The target is the CRISPR type III-B/RAMP module-associated protein Cmr5, from Pseudomonadota.

Cmr5 sequence: MRTMDQQRAEYAWEHVRGRCAKDYANLAKSMPAMVMTNGLMPTLAFLEGKGDAHHRRLLSDVLGWLIQRQILESEPDFRDAMEQLRKMSAREYQRATEETLAILKWIRHFADAVKE

Starting nanobody, numbered sequentially rather than by an antibody scheme: AVQLQASGGGFVQPGGSLRLSCAASGFVRYIYATGWFRQAPGKEREFVSAIKRFSDRTYYADSVKGRFTISRDNSKNTVYLQMNSLRAEDTATYYCAAHIILFGTVTAEEDYDYWGQGTQVTVSS

Folding the sequences together gives this model.
């Protein structure tokens, strides 16, 4: 029987494993604290605003997980993702934040393990 | 991991048709797009077509628009490329690839994480 946490680990492994970029790994290390300090939406906006490859990839990995969990619907672009998050109830937004922190735990660990 | 199996290639006369298949197995739930690329001898690999999984949005290189149709059968985890009105310049090895990056560019081969073995298409008299 696969737990939700095992599914998170599988997702993180598949999305990190061929990407040994030091910059991605260093970014992933800082993301949980940024989410906890600044909140989910400001953190996602930060990633979009930087625009370079490793910021864009990490943003994609996080939002992709939220889509797999059916917290976000369809394949939104960034604007649509922010609209969905903005319109959520407080409970739904807390769940999105909790799942983001949960997937970032695995992303951070695997990125550190396979970095160059 | 995702495994991709491309098939359906062969020899065909100009003006003929072929249907390529790309069957996916393994970690398929996270595929956001499947694309077809082709490489003729001595040439760079080039984008042919792609289909997104959730929106069913399709993309075509200008050289194949109107002649090729990409489609998907979710029950078989298979993407098809129907190639009509084939020309000599369509002769190439055709590769399918899977895109697990949500916001990646479907025409950029560097954004595809998994690649199948090629299937040969030869268009000749």
């Amino acid at each position: 029987m696969r737990t939700m946490d095992q599914q998170r680990a599988e997702y993180a492994w598949e999305h990190v494993r061929g990407r040994c970029a030091k910059d991605y790994a260093n970014l992933a290390k800082s993301m949980p604290a940024m989410v906890m300090t600044n909140g989910l939406m400001p953190t996602l906006a930060f990633l979009e605003g930087k625009g370079d490859a490793h910021h864009r990839r990490l943003l994609s990995d996080v939002l992709g997980w939220l889509i797999q969990r059916q917290i976000l619907e369809s394949e939104p672009d960034f604007r649509d993702a922010m609209e969905q998050l903005r319109k959520m109830s407080a409970r739904e937004y807390q769940r999105a934040t909790e799942e983001t922190l949960a997937i970032l735990k695995w992303i951070r660990h695997f990125a550190d393990a396979v970095k160059e | 991991a995702v495994q991709l199996q491309a098939s359906g290639g062969g020899f065909v006369q100009p003006g003929g048709s072929l249907r390529l298949s790309c069957a996916a197995s393994g970690f398929v739930r996270y595929i956001y797009a499947t694309g077809w690329f082709r490489q003729a001898p001595g040439k760079e690999r080039e984008f042919v077509s792609a289909i997104k999984r959730f929106s069913d949005r399709t993309y075509y290189a200008d050289s194949v628009k109107g002649r090729f149709t990409i489609s998907r059968d979710n029950s078989k985890n298979t993407v098809y490329l129907q190639m009509n009105s084939l020309r000599a310049e369509d002769t190439a090895t055709y590769y399918c690839a899977a895109h697990i990056i949500l916001f990646g560019t479907v025409t950029a081969e560097e954004d595809y994480d998994y690649w199948g073995q090629g299937t040969q298409v030869t268009v000749s008299s």

All structures and outcomes here come from computation, and none has been measured experimentally.

The first variant is R29K/F54S. In the binder's CDR1, R29 makes a backbone hydrogen bond to target Q68 and sits near the like-charged target R2; in CDR2, F54 rests against target E75 and bonds to it through the backbone. The modelled interaction gets weaker. No reliable pose emerges, so the contacts offer no explanation.

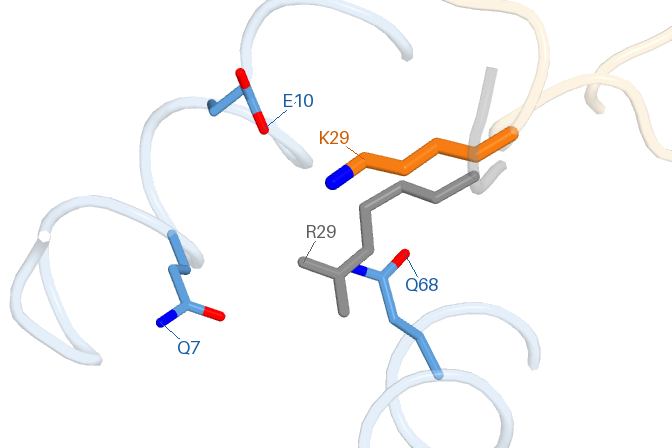
R29K near target Q7, E10 and Q68, with the old side chain gray, the new orange and target residues blue. Each close-up shows one of several predicted models, with close polar atoms joined by dashes; the description keeps to bonds found in a majority of the models.

F54L/I100L changes the same E75 contact along with CDR3's I100, which meets target H15 through packing and a backbone hydrogen bond. The pair is predicted to be tolerated, without gain, so the starting design remains the current lead. Both leucines keep their packing partners, suggesting that a sizeable hydrophobe suffices. The bond to H15 disappears, while binder S55 gains one to E75.

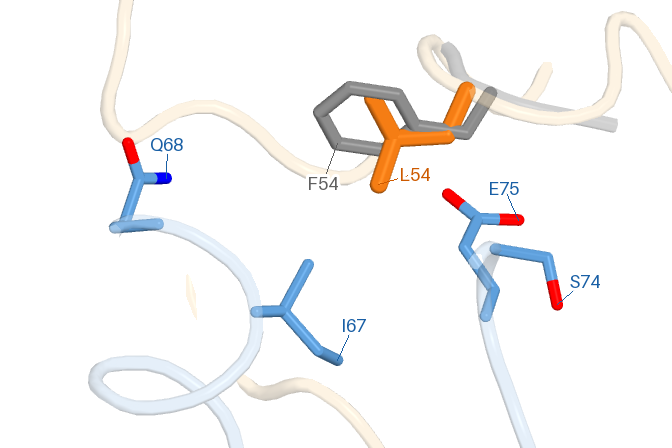
F54L beside target I67, S74 and E75.

In F27Y/F103N, the original CDR1 ring lies against target E10 and E14, and the CDR3 ring against target L59, S60, L63 and D77. Predicted binding is essentially unchanged. Y27 keeps its packing and hydrogen-bonds to E10, while N103 trades packing for a bond to the backbone of target P76. The polar gains may offset the lost hydrophobic contact.

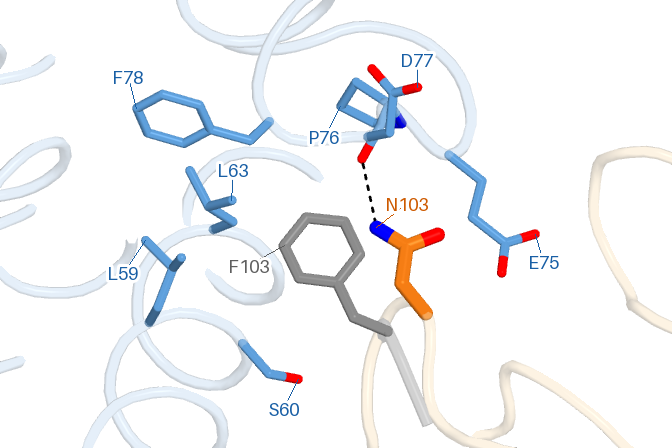
F103N among target L59, L63, P76 and D77.

F103H/D113M replaces that CDR3 ring together with binder D113, which forms salt bridges with target R19 and R57. By the model, this variant is less likely to bind. Its placement is uncertain, though methionine's inability to form salt bridges could contribute.

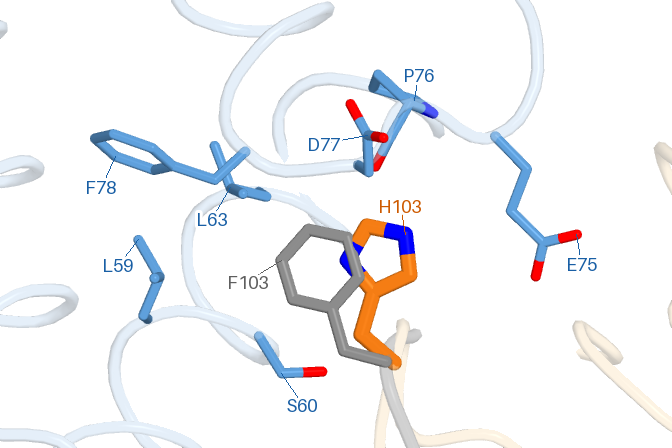
F103H near target L59, S60 and L63.

F54W/F103G enlarges the ring against target E75 and removes the one against target L59 and L63. The combination is predicted to weaken binding. There is no dependable structure to inspect; leaving position 103 without a side chain is one plausible cause.

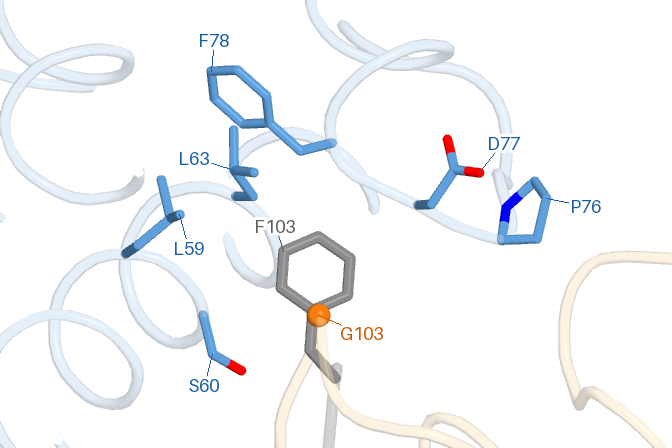
F103G beside target L59, L63 and D77.

R29Q/Y30F alters two CDR1 neighbors, the arginine near target R2 and the tyrosine touching target Y11, H15 and Q68. The modelled interaction gets stronger, and this becomes the current lead. Q29 retains the backbone bond to Q68, and F30 adds target E14 to its packing, although binder D113 loses its bridge to target R19. Relief of charge repulsion may help, but the replacements cannot be credited separately.

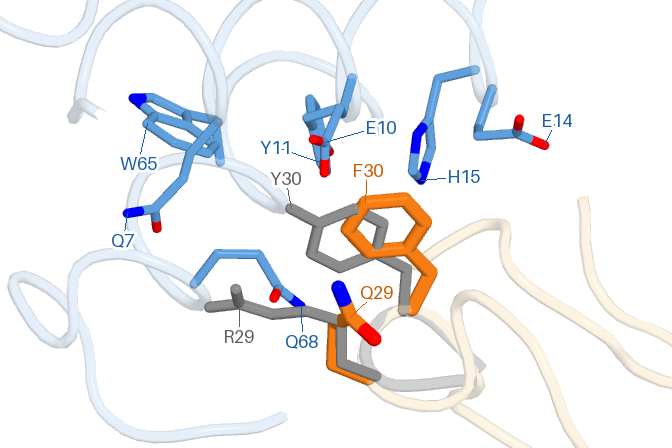
R29Q/Y30F facing target Y11, E14, H15 and Q68.

S55M/I100V changes a CDR2 serine with no persistent target contact and shortens the isoleucine against target H15. This is predicted to be severely damaging. The model finds no convincing arrangement; valine may be too short, though methionine could also interfere.

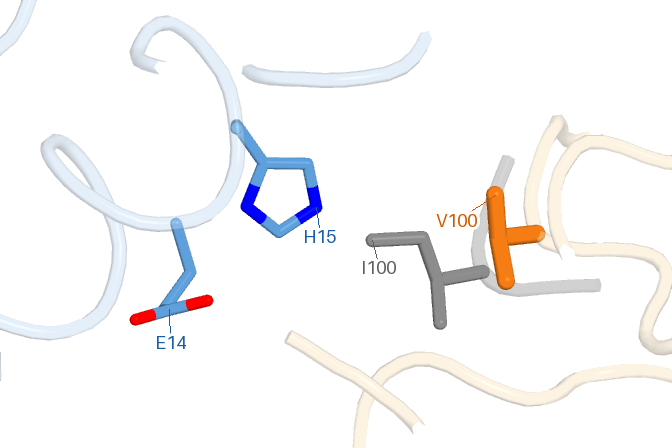
I100V next to target E14 and H15.

F30Y/D56G restores the hydroxyl on the ring against target Y11, E14, H15 and Q68, and removes a CDR2 aspartate that has no regular partner. The modelled interaction holds level, and neither replacement is kept. Y30 hydrogen-bonds to target E10 and binder D113 regains target R19, so extra polar contacts evidently need not bring a net benefit.

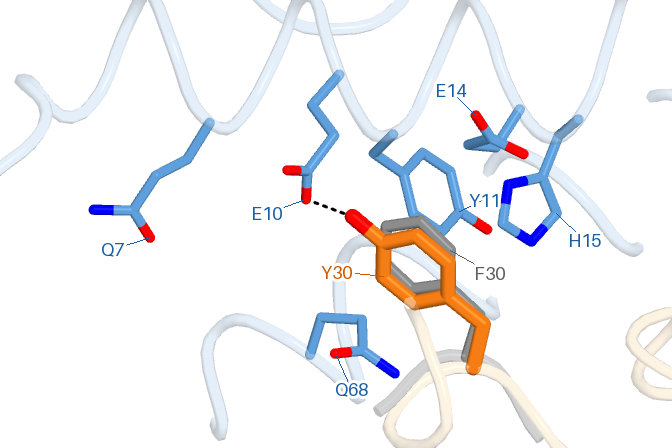
F30Y among target E10, Y11, E14 and H15.

Next comes Y32F/A33T in CDR1. In the current lead, Y32 leans on target E75, without its initial hydrogen bonds to target G64 and Q68, while A33 makes no lasting contact. The pair is predicted to be advantageous and is carried forward. F32 reaches target G64 and I67 as well as E75, and binder R53 and F54 gain backbone bonds to E75, although F30 and L102 give up some packing. Losing the hydroxyl probably suits this nonpolar stretch of helix; T33 has no steady partner but might act indirectly.

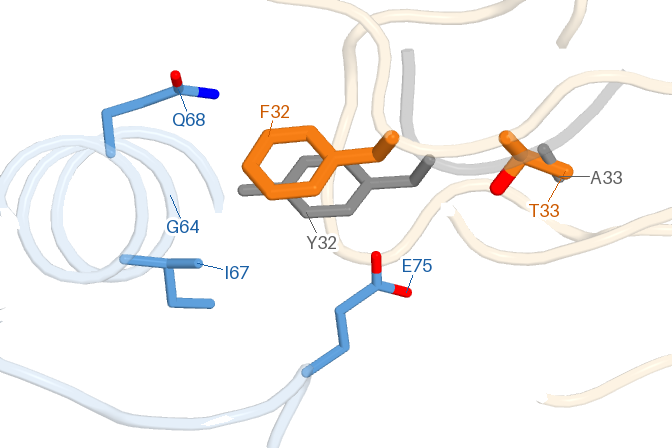
Y32F/A33T near target G64, I67 and E75.

F30Y/F103P changes the ring now against target E10, Y11 and E14, and the ring covering target R56, L59, S60 and L63, whose backbone bonds to S60. The modelled interaction gets much weaker. Y30 gains contacts, but P103 holds none consistently, and binder K52 and R53 lose their links to target E75. Proline is the likelier culprit, since it lacks both the aromatic ring and a backbone NH, and Y30 was tolerated earlier.

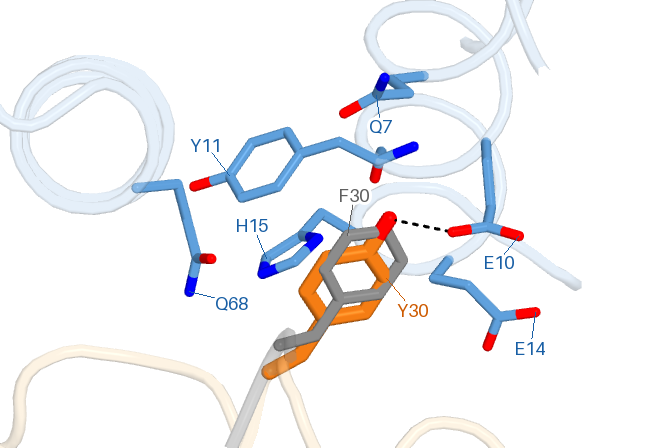
F30Y beside target E10, Y11, H15 and Q68.

With F32M/I100T, the residues replaced are the ring on target G64, I67 and E75 and the isoleucine on target E14 and H15. The model makes this variant far less likely to bind. M32 touches only E75, and T100 only H15, without the backbone bond. Flexible methionine and small, polar threonine probably both fill their sites less well.

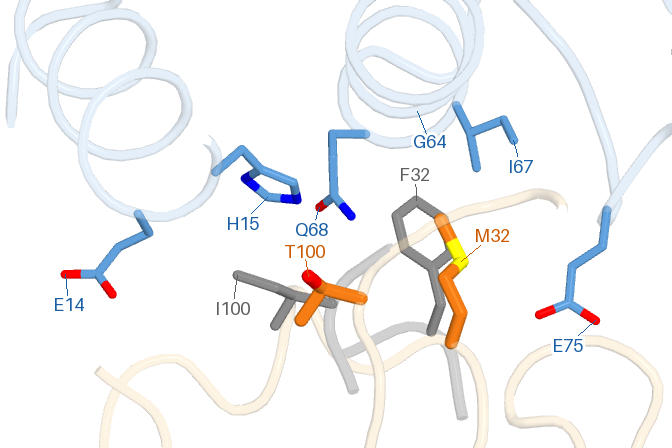
F32M/I100T with target E14, H15, G64 and I67.

F27K/D113Y exchanges the ring against target E10 and E14 and the aspartate paired with target R19. Weaker binding is predicted. K27 forms a salt bridge with E10 but leaves E14 and approaches the positive target R2, while Y113 swaps its bridge for a hydrogen bond to target R57. Repulsion and lost contacts may outweigh the new pairings.

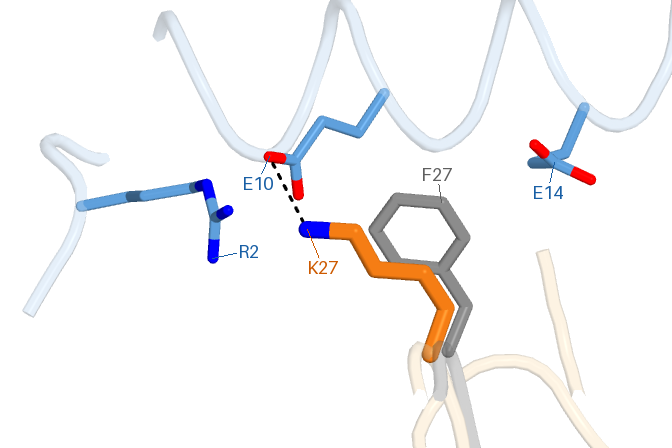
F27K near target R2, E10 and E14.

Q29L/I100H replaces the glutamine whose backbone bonds to target Q68 and, again, the isoleucine against target E14 and H15. The predicted damage is large. No trustworthy pose is available, but the result fits a preference for a substantial aliphatic side chain at 100.

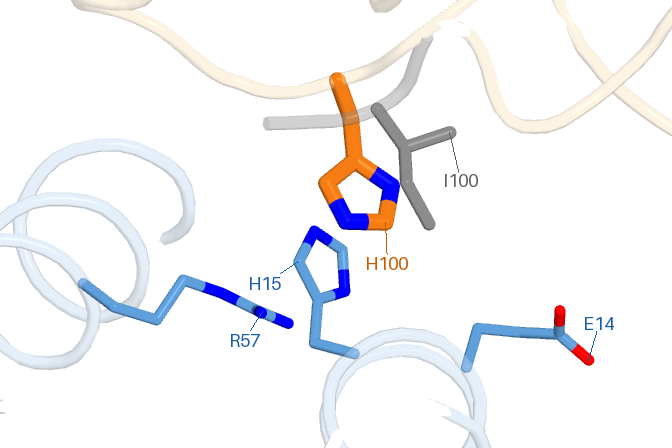
I100H laid onto the earlier design's pose, near target E14, H15 and R57.

In CDR3, I101N/G104A changes an isoleucine lying against target R19 and R57 and a glycine with no stable contact. These replacements are predicted to strengthen binding and join the current lead. N101 hydrogen-bonds to R57, while A104 remains unengaged. Binder S55 gains hydrogen bonding to target E75, although K52 and D113 lose their salt bridges. An amide plausibly suits the arginine-rich surroundings, and alanine may stiffen the loop; either could be responsible.

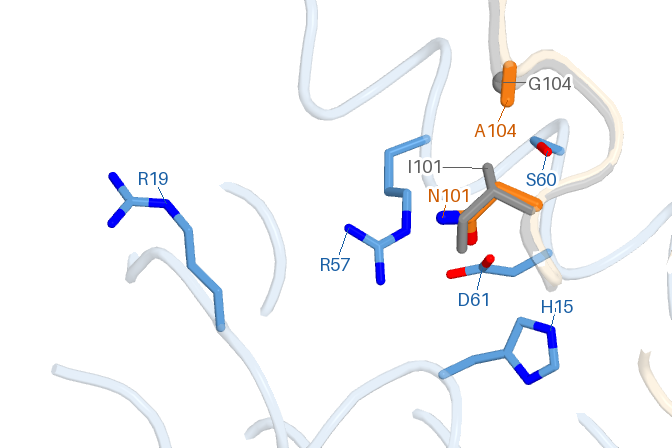
I101N/G104A near target R19, R57 and S60.

F54K/T107D replaces the ring now spanning target I67, S74 and E75, plus a CDR3 threonine without a steady partner. The modelled interaction weakens. K54 keeps the same neighbors and D107 stays unengaged, but binder Q29 and S55 lose backbone bonds, and N101 switches from target R57 to S60. Lysine may support this arrangement less well than a ring.

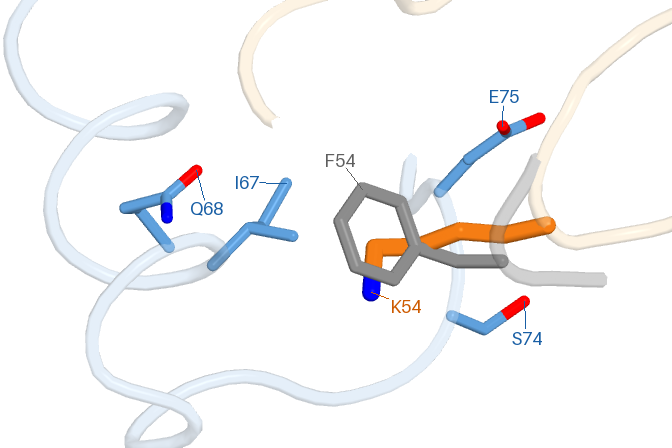
F54K against target I67, S74 and E75.

F54K/D56G pairs the same replacement with removal of the unengaged CDR2 aspartate. This too is predicted to be damaging. K54 now touches only target E75, and binder R53 and S55 lose their backbone bonds to it. Lysine is common to both variants, making it the probable cause.

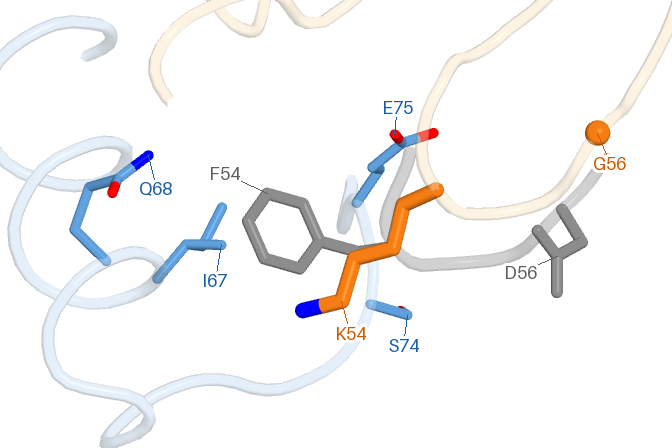
F54K/D56G near target I67, Q68, S74 and E75.

The best design overall is R29Q/Y30F/Y32F/A33T/I101N/G104A, with a confidently modelled interface and much stronger predicted binding than the start.

Its sequence is: AVQLQASGGGFVQPGGSLRLSCAASGFVQFIFTTGWFRQAPGKEREFVSAIKRFSDRTYYADSVKGRFTISRDNSKNTVYLQMNSLRAEDTATYYCAAHINLFATVTAEEDYDYWGQGTQVTVSS

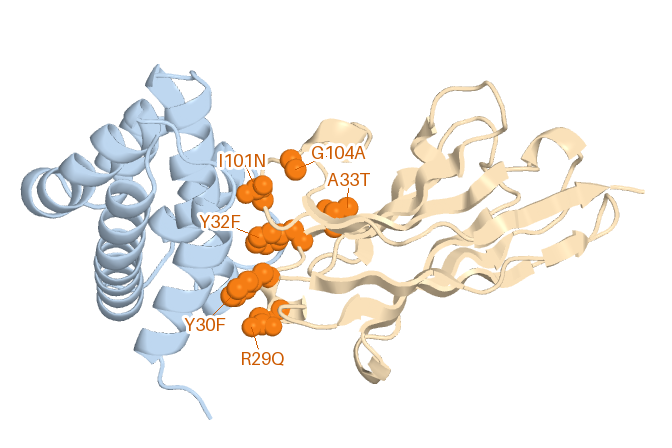
The final complex, with Cmr5 pale blue, the binder pale orange and side chains differing from the start as orange spheres.

Against Cmr5, the predictions favor hydrophobic packing along the target helices, supported by neutral hydrogen bonding groups. In CDR1, that means aromatic rings at 27 and 30 over target E10 and E14, phenylalanine at 32 against target G64 and I67, and uncharged glutamine at 29. In CDR2, they favor phenylalanine at 54, with leucine tolerated, while binder residues 53 to 55 hydrogen-bond to target E75. In CDR3, they favor isoleucine or leucine at 100 against target H15, asparagine at 101 toward target R57, and L102 and F103 around target S60 and L63. Asparagine at 103 is tolerated alongside Y27.

The predictions argue against positive charge near target R2, lysine at binder position 54, methionine at 32, smaller or polar residues at 100, and proline or glycine at 103. Both variants replacing D113 also fare worse, although the best design lacks its salt bridges. Because every variant changes two residues, each preference for a single position remains an inference.